# Reshaping a nanobody against a TIGR02301 family protein

The surface covered by this nanobody was mostly helical, with charged and polar side chains set among a few aromatic and aliphatic ones. It belonged to a TIGR02301 family protein from Hyphomicrobiales, and the target sequence may represent only one domain. All structures and binding changes here came from computation, and none was measured.

Target sequence: MLRMAEVLGSLHYLRNLCGETSSEWRDRMDAIIAAENPDETERLRLVSSFNHGYRAFSDNYLRCTPSALAAIDRYMKEGESLSNEIISRYGN

Starting nanobody: QVQLQESGGGLVQPGGSLRLSCAASGDTSNIFESGWYRQSPGKQRELVATITIDGYTNHVYSVKGRFTISRENAKNAWYLQMNSLKPEDTGVYYCHAETKSERESWGQGTQVTVSS

Co-folded model of the target and the binder:
């Protein structure tokens, strides 16, 4: 779950860099938190992981370059893989 | 090299309000997250609230609904509006900043005392 939050944070930065600014990816993270209903300690860890992913690209990706678009593709694929892994573990 | 200075602390009765201010100077363009922490007597410093450069706020449950963090980008300042103050809110309040490269800066602290 923490890696998923980090991936969403990275997408938040990169998709806002390469598109219109929006809260879409934060809203997705908030929806996941609401569905998981974690205690305060775990909620803060999830928010922190999101913000870590968001921050990770801000120093090196200042404009929407081909490298930024490639990173978006990579993180979209990782998010799909993590979602499938989670469904497999809990869906049995 | 971000320097932080708090103001607005003081003595207030239960149910009262205070507004804390944090002024940032130096290399403020790299601030990613701004926040407030507090340390009560005999306890560890604890998070109170944060606000990120994209405006996302986060408040701990003990202050949610009573405290509101806000940020004024043009002034490189952020604030903590504290309403419905309780004796357990007594402590030293520190403003905090974290840069995009994860460097942290802390203020000197301002005393908030909630007492009859």

Residues are numbered sequentially along each chain, without an antibody numbering scheme. In the starting model, the binder's CDR2 loop reached target His12, Arg26, Asp30 and Arg43, while CDR1 and CDR3 gathered around target Asn51 to Arg55. Framework residues met target Glu40, Arg43 and Leu44.

Each round made replacements in the parent sequence, meaning the best design up to that point, and was judged against it.

## Round 1: Position 56

Glutamate in place of CDR2 Tyr56 made the binder far less sticky in the prediction. The tyrosine had rested against target Arg26 and Asp30 and hydrogen-bonded to the latter. The variant could not be placed reliably, but losing the ring and bringing negative charge near that aspartate were plausible causes.

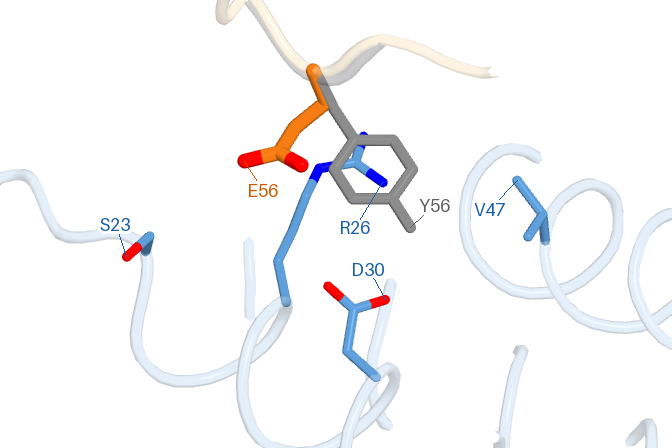
Glutamate (orange) in place of Tyr56 (gray), overlaid on the parent's pose, with target Ser23, Arg26, Asp30 and Val47 (blue). Here and below, any dashes link polar atoms that lie close in one sampled model; the discussion ignores those that don't recur across predictions.

## Round 2: Position 53

With arginine in place of CDR2 Ile53, predicted binding trailed the parent's by a wide margin. The isoleucine had only grazed target Tyr54, and the variant's orientation was uncertain, so the contacts did not explain the loss.

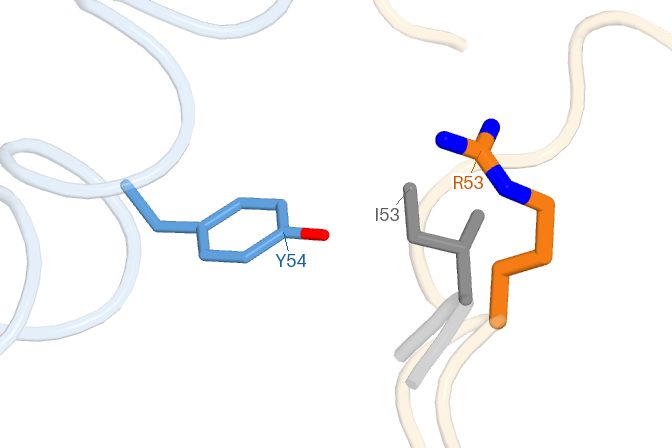
Arginine in place of Ile53, with target Tyr54.

## Round 3: Positions 56 and 102

Aspartate in place of Tyr56 came with serine in place of CDR3 Glu102. The computed verdict was a severely impaired binder, with no dependable binding geometry. Glu102 had hydrogen-bonded to target His52 and formed a salt bridge with target Arg55. Serine could not supply that charge, although a second acid tried near target Asp30 was also suspect.

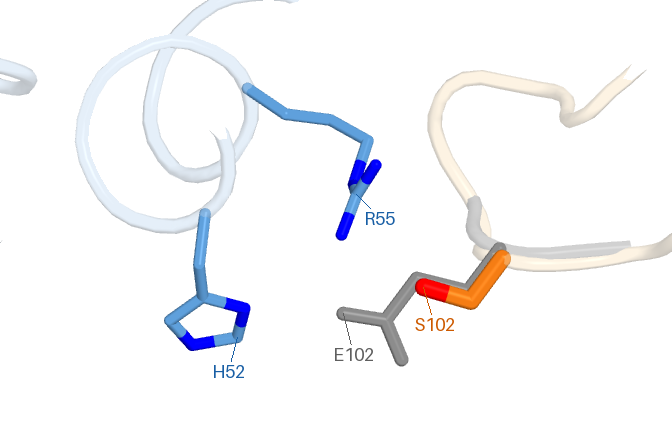
Serine in place of Glu102, overlaid on the parent's pose, with target His52 and Arg55.

## Round 4: Positions 32 and 98

Relative to the parent, asparagine in place of CDR1 Phe32 and serine in place of CDR3 Glu98 gave a much poorer predicted binder. The phenylalanine had lain against target Asn51, Tyr54 and Arg55, and the glutamate had paired with that arginine's charge. No trustworthy complex emerged, and either loss could have mattered.

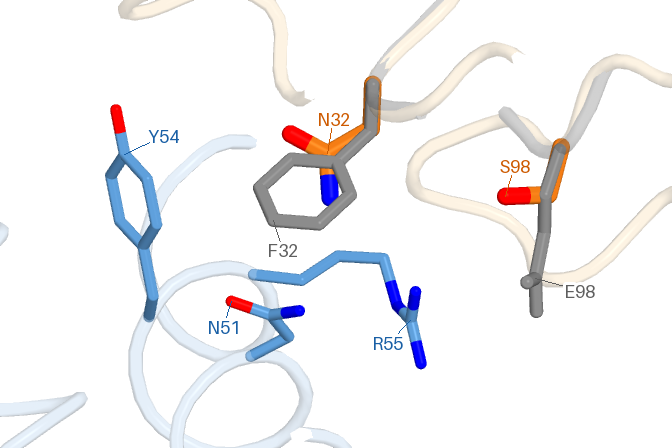
Asparagine in place of Phe32 and serine in place of Glu98, overlaid on the parent's pose, with target Asn51, Tyr54 and Arg55.

## Round 5: Positions 54 and 100

The variant with threonine in place of CDR2 Asp54 and phenylalanine in place of CDR3 Lys100 showed far poorer modelled binding and no settled position. Asp54 had hydrogen-bonded to target His12 and formed a salt bridge with target Arg26, whereas Lys100 had merely brushed the target. Removing the acid looked costlier, but neither replacement was tested alone.

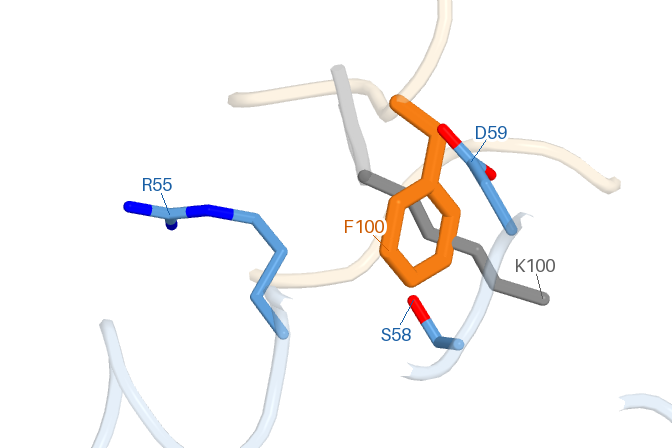
Phenylalanine in place of Lys100, overlaid on the parent's pose, with target Arg55, Ser58 and Asp59.

## Round 6: Position 33

Valine in place of CDR1 Glu33 was predicted to leave the binder much less sticky. The glutamate had hydrogen-bonded to target Asn51, which a valine side chain cannot do. That may have contributed, though the variant's placement was too doubtful to tell.

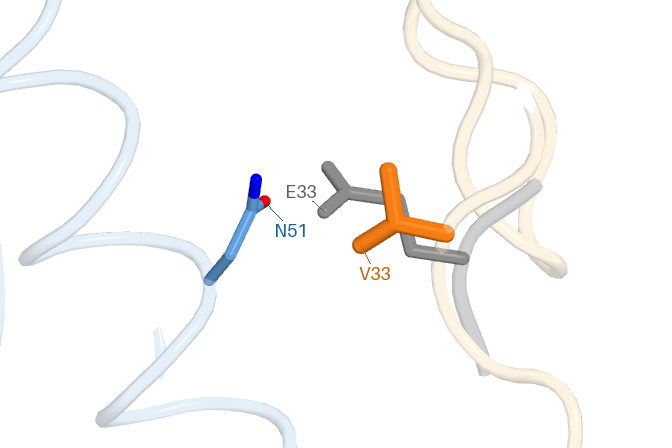
Valine in place of Glu33, with target Asn51.

## Round 7: Positions 53 and 102

With valine in place of Ile53 and aspartate in place of Glu102, computed binding fell behind the parent's. Both replacements kept the chemistry but shortened the side chain. Aspartate might have reached target His52 and Arg55 less easily, but there was no credible arrangement in which to check.

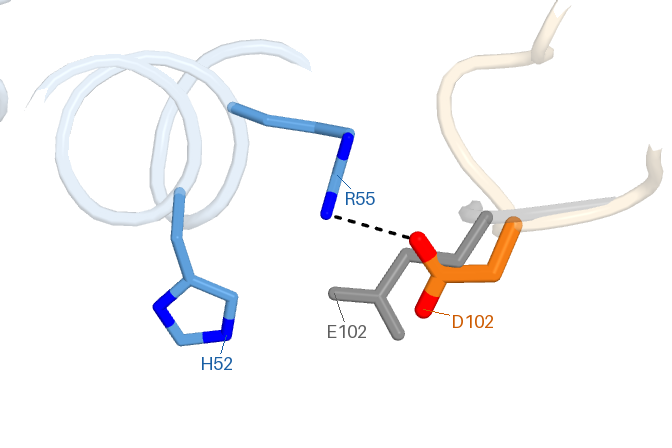
Aspartate in place of Glu102, with target His52 and Arg55.

## Round 8: Positions 56 and 100

Glutamate in place of Tyr56 was combined with phenylalanine in place of Lys100. The predicted verdict was a badly impaired binder, which the model could not position with confidence. The glutamate near target Asp30 had already caused a large drop alone, so this revealed little about the phenylalanine.

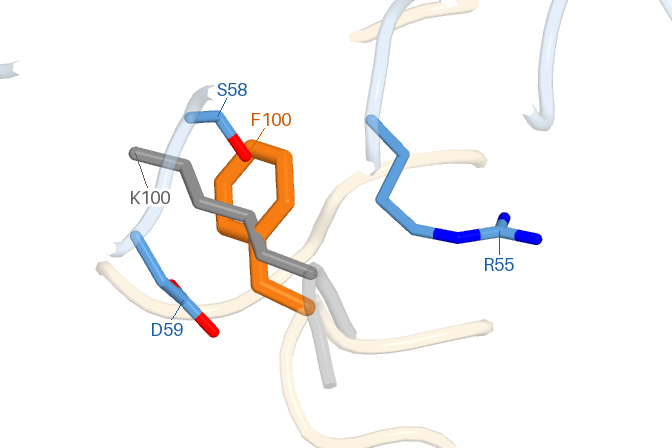
Phenylalanine in place of Lys100, overlaid on the parent's pose, with target Arg55, Ser58 and Asp59.

## Round 9: Positions 100 and 101

Against the parent, histidine in place of Lys100 and tyrosine in place of CDR3 Ser101 made a far poorer binder in the model. The lysine had skimmed target Arg55, Ser58 and Asp59, and the serine had no lasting contact. The new rings may have disturbed the loop, but the complex remained unresolved.

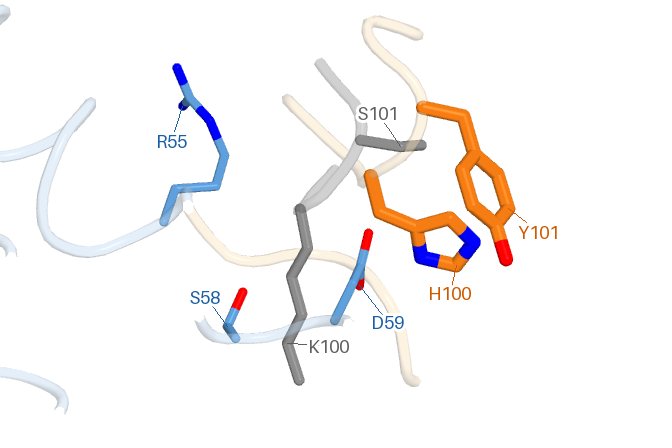
Histidine in place of Lys100 and tyrosine in place of Ser101, overlaid on the parent's pose, with target Arg55, Ser58 and Asp59.

## Round 10: Position 99

Serine in place of CDR3 Thr99 showed much poorer predicted binding, without a reliable orientation. The threonine had hardly met target Arg55, and the contacts offered no reason why losing a methyl group should cost so much.

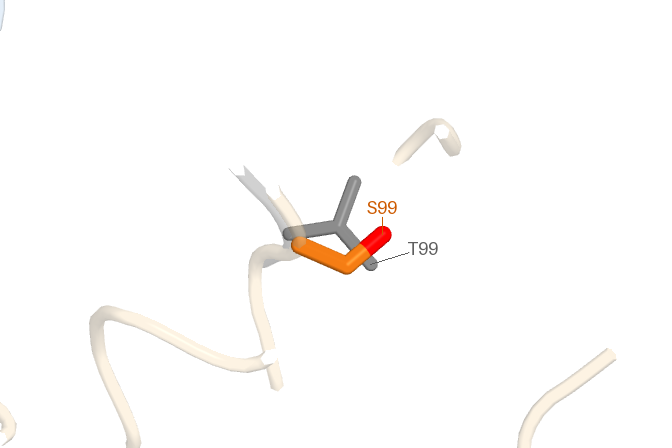
Serine in place of Thr99, overlaid on the parent's pose, with no target residue near enough to draw.

## Round 11: Position 32

Methionine in place of Phe32 rendered the modelled binder far less sticky and left its placement in doubt. In this parent, a flexible side chain may have been a poor substitute for the flat ring covering target Asn51, Tyr54 and Arg55.

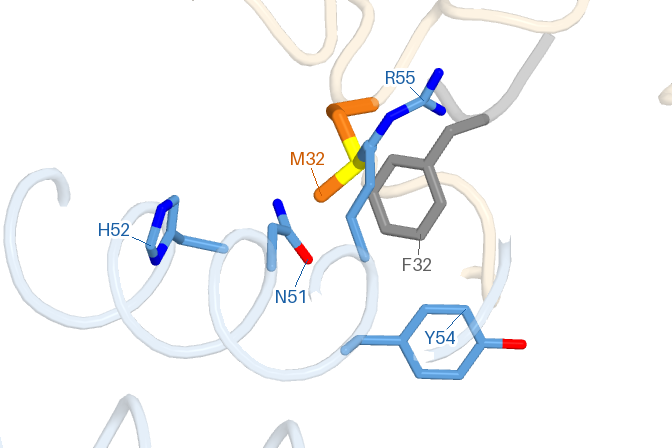
Methionine in place of Phe32, with target Asn51, His52, Tyr54 and Arg55.

## Round 12: Positions 52 and 102

With tryptophan in place of CDR2 Thr52 and arginine in place of Glu102, predicted binding surpassed the parent's. The threonine had hydrogen-bonded to target Arg26, whereas the broad indole lay against target Asn51, Tyr54 and Arg55. Arg102 still hydrogen-bonded to target His52 and leaned on target Arg55, but the salt bridge gave way to neighboring like charges.

Elsewhere, binder Phe32 exchanged target Asn51 for Ser58, and binder Asp54 stopped packing against target Tyr54. Binder Tyr56 reached target Val47, and the backbone of binder Lys100 bonded to target Arg55. The tryptophan's packing may have outweighed any repulsion, but neither replacement was isolated. Both entered the parent sequence.

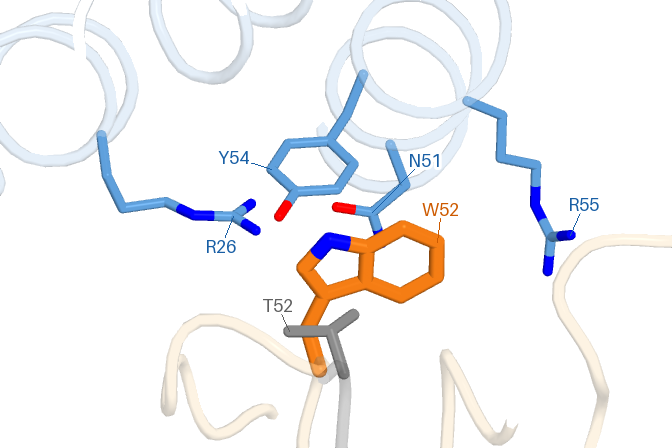
Tryptophan in place of Thr52, with target Arg26, Asn51, Tyr54 and Arg55.

## Round 13: Positions 53 and 102

Valine in place of Ile53 accompanied glycine in place of Arg102. The modelled verdict was a greatly impaired binder of uncertain orientation. Ile53 now rested on target Tyr54, so valine may have thinned that contact, while glycine left no side chain to reach target His52.

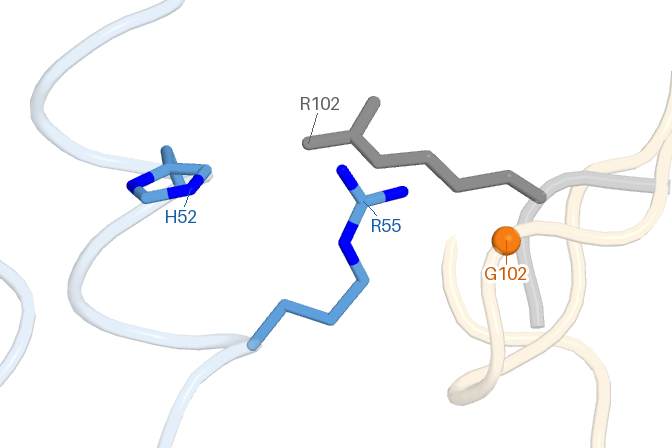
Glycine in place of Arg102, with target His52 and Arg55.

## Round 14: Position 56

Relative to the parent, histidine in place of Tyr56 made a better predicted binder. The smaller ring kept the packing against target Arg26 and the hydrogen bond to target Asp30, while giving up close packing with Asp30 and Val47. Unlike the acids tried earlier, it could donate a hydrogen bond, which probably suited the aspartate. The contacts did not explain its advantage over tyrosine. His56 was carried forward.

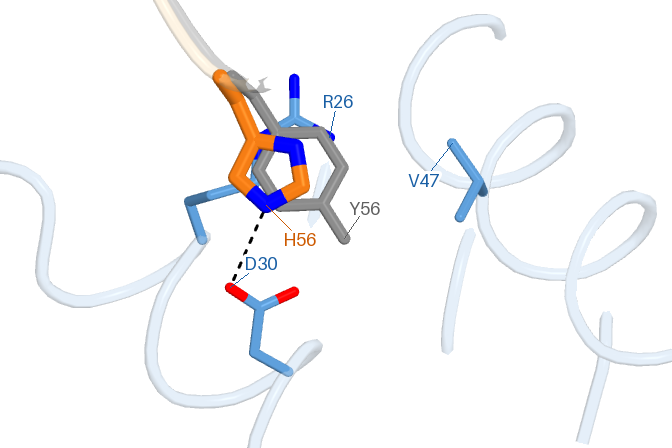
Histidine in place of Tyr56, with target Arg26, Asp30 and Val47.

## Round 15: Positions 53, 59 and 101

Methionine in place of Ile53, tyrosine in place of CDR2 His59 and proline in place of Ser101 together showed far poorer computed binding. His59 had bonded to target Arg43 through its backbone, which tyrosine could in principle preserve. Altered packing on target Tyr54 or a stiffened CDR3 was possible, but no convincing complex distinguished the causes.

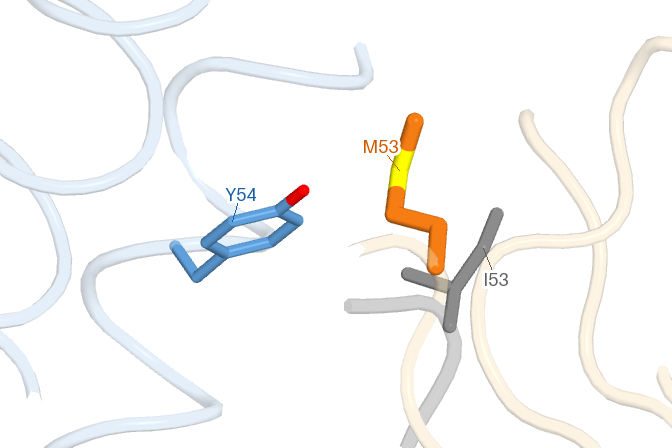
Methionine in place of Ile53, with target Tyr54.

## Round 16: Position 58

Valine in place of CDR2 Asn58 made the binder much less sticky in the calculation, with no secure placement. The asparagine had hydrogen-bonded to target Arg43, and in this setting nothing apparently compensated for losing that bond.

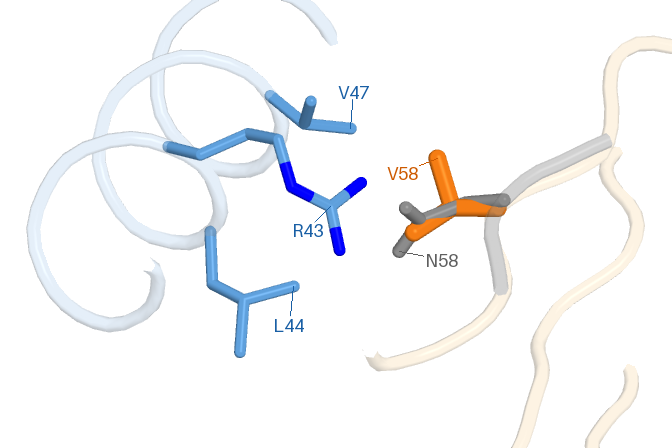
Valine in place of Asn58, with target Arg43, Leu44 and Val47.

## Round 17: Position 99

With serine in place of Thr99, predicted binding resembled the parent's, and the parent was retained. Both residues bonded to target Arg55 through the backbone, which presumably made the methyl group dispensable. The same replacement had been costly in round 10, so its effect depended on the surrounding sequence.

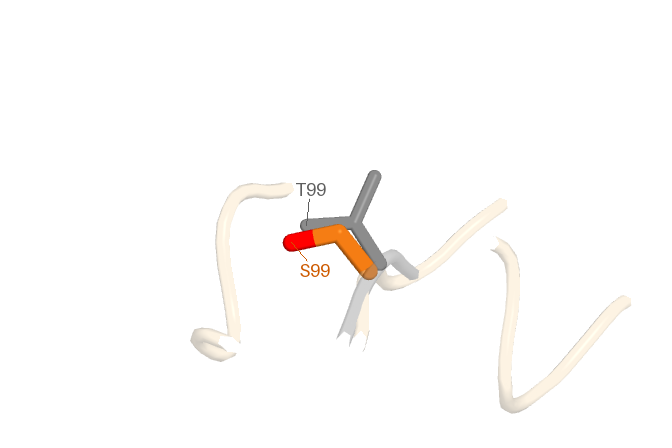
Serine in place of Thr99, with no target residue near enough to draw.

## Round 18: Positions 32, 58 and 99

Leucine in place of Phe32, valine in place of Asn58 and valine in place of Thr99 came together. The predicted verdict was an improved binder. Val58 traded the hydrogen bond to target Arg43 for hydrophobic packing on target Val47. Leu32 only brushed target Tyr54, Arg55 and Ser58, where the ring had packed, and Val99 made no lasting contact.

Binder His56 also settled against target Val47, binder Glu98 packed on target Arg55, and the backbone of binder Ser101 bonded to target Asp59. Binder Val60 lost its packing on target Glu40, and binder Lys100 its backbone bond to target Arg55. Since Val58 alone had fared badly, the gain probably arose from the replacements readjusting the interface together. All were kept.

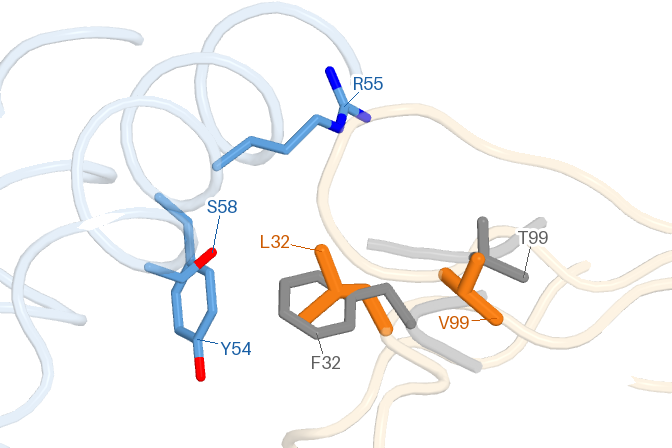
Leucine in place of Phe32 and valine in place of Thr99, with target Tyr54, Arg55 and Ser58.

## The resulting design

The best design overall came from round 18 and differed from the start by Leu32, Trp52, His56, Val58, Val99 and Arg102. It was predicted to bind far better than the starting nanobody, with a confidently modelled interface.

Final nanobody: QVQLQESGGGLVQPGGSLRLSCAASGDTSNILESGWYRQSPGKQRELVATIWIDGHTVHVYSVKGRFTISRENAKNAWYLQMNSLKPEDTGVYYCHAEVKSRRESWGQGTQVTVSS

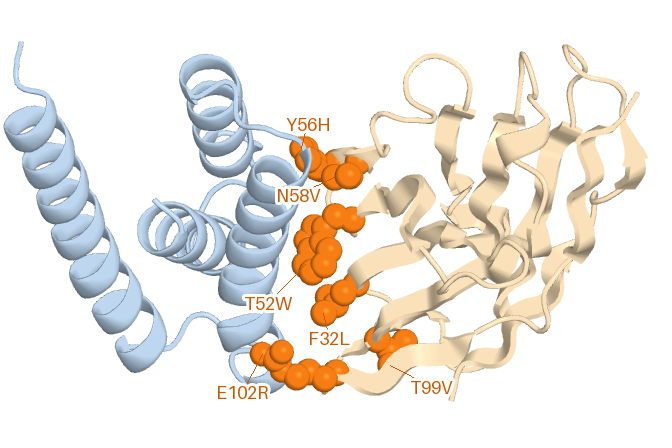
The whole final complex, with the target pale blue, the binder pale orange and the side chains differing from the start as orange spheres.

## What this target wants from a binder

The predictions favored an interface centered on CDR2. It had a large aromatic at binder position 52 and isoleucine at 53 against target Tyr54, an acid at 54 for target His12 and Arg26, and a hydrogen-bonding ring at 56 for target Arg26 and Asp30. Of these, only the choices at 53 and 56 were tested by single replacements. Valine at binder position 58 suited target Val47, but only alongside the changes at 32 and 99.

In CDR3, the favored design kept an acid at 98 for target Arg55 and a long polar side chain at 102 for target His52. Binder Leu47, Tyr61 and the backbone of His59 held the patch formed by target Glu40, Arg43 and Leu44.

The predictions disfavored acids at binder position 56, arginine at 53 and valine at 33, and every variant with a shorter residue at 102 lost ground. They also warned against treating light contacts as free to change, or assuming that a replacement would behave alike in different sequences.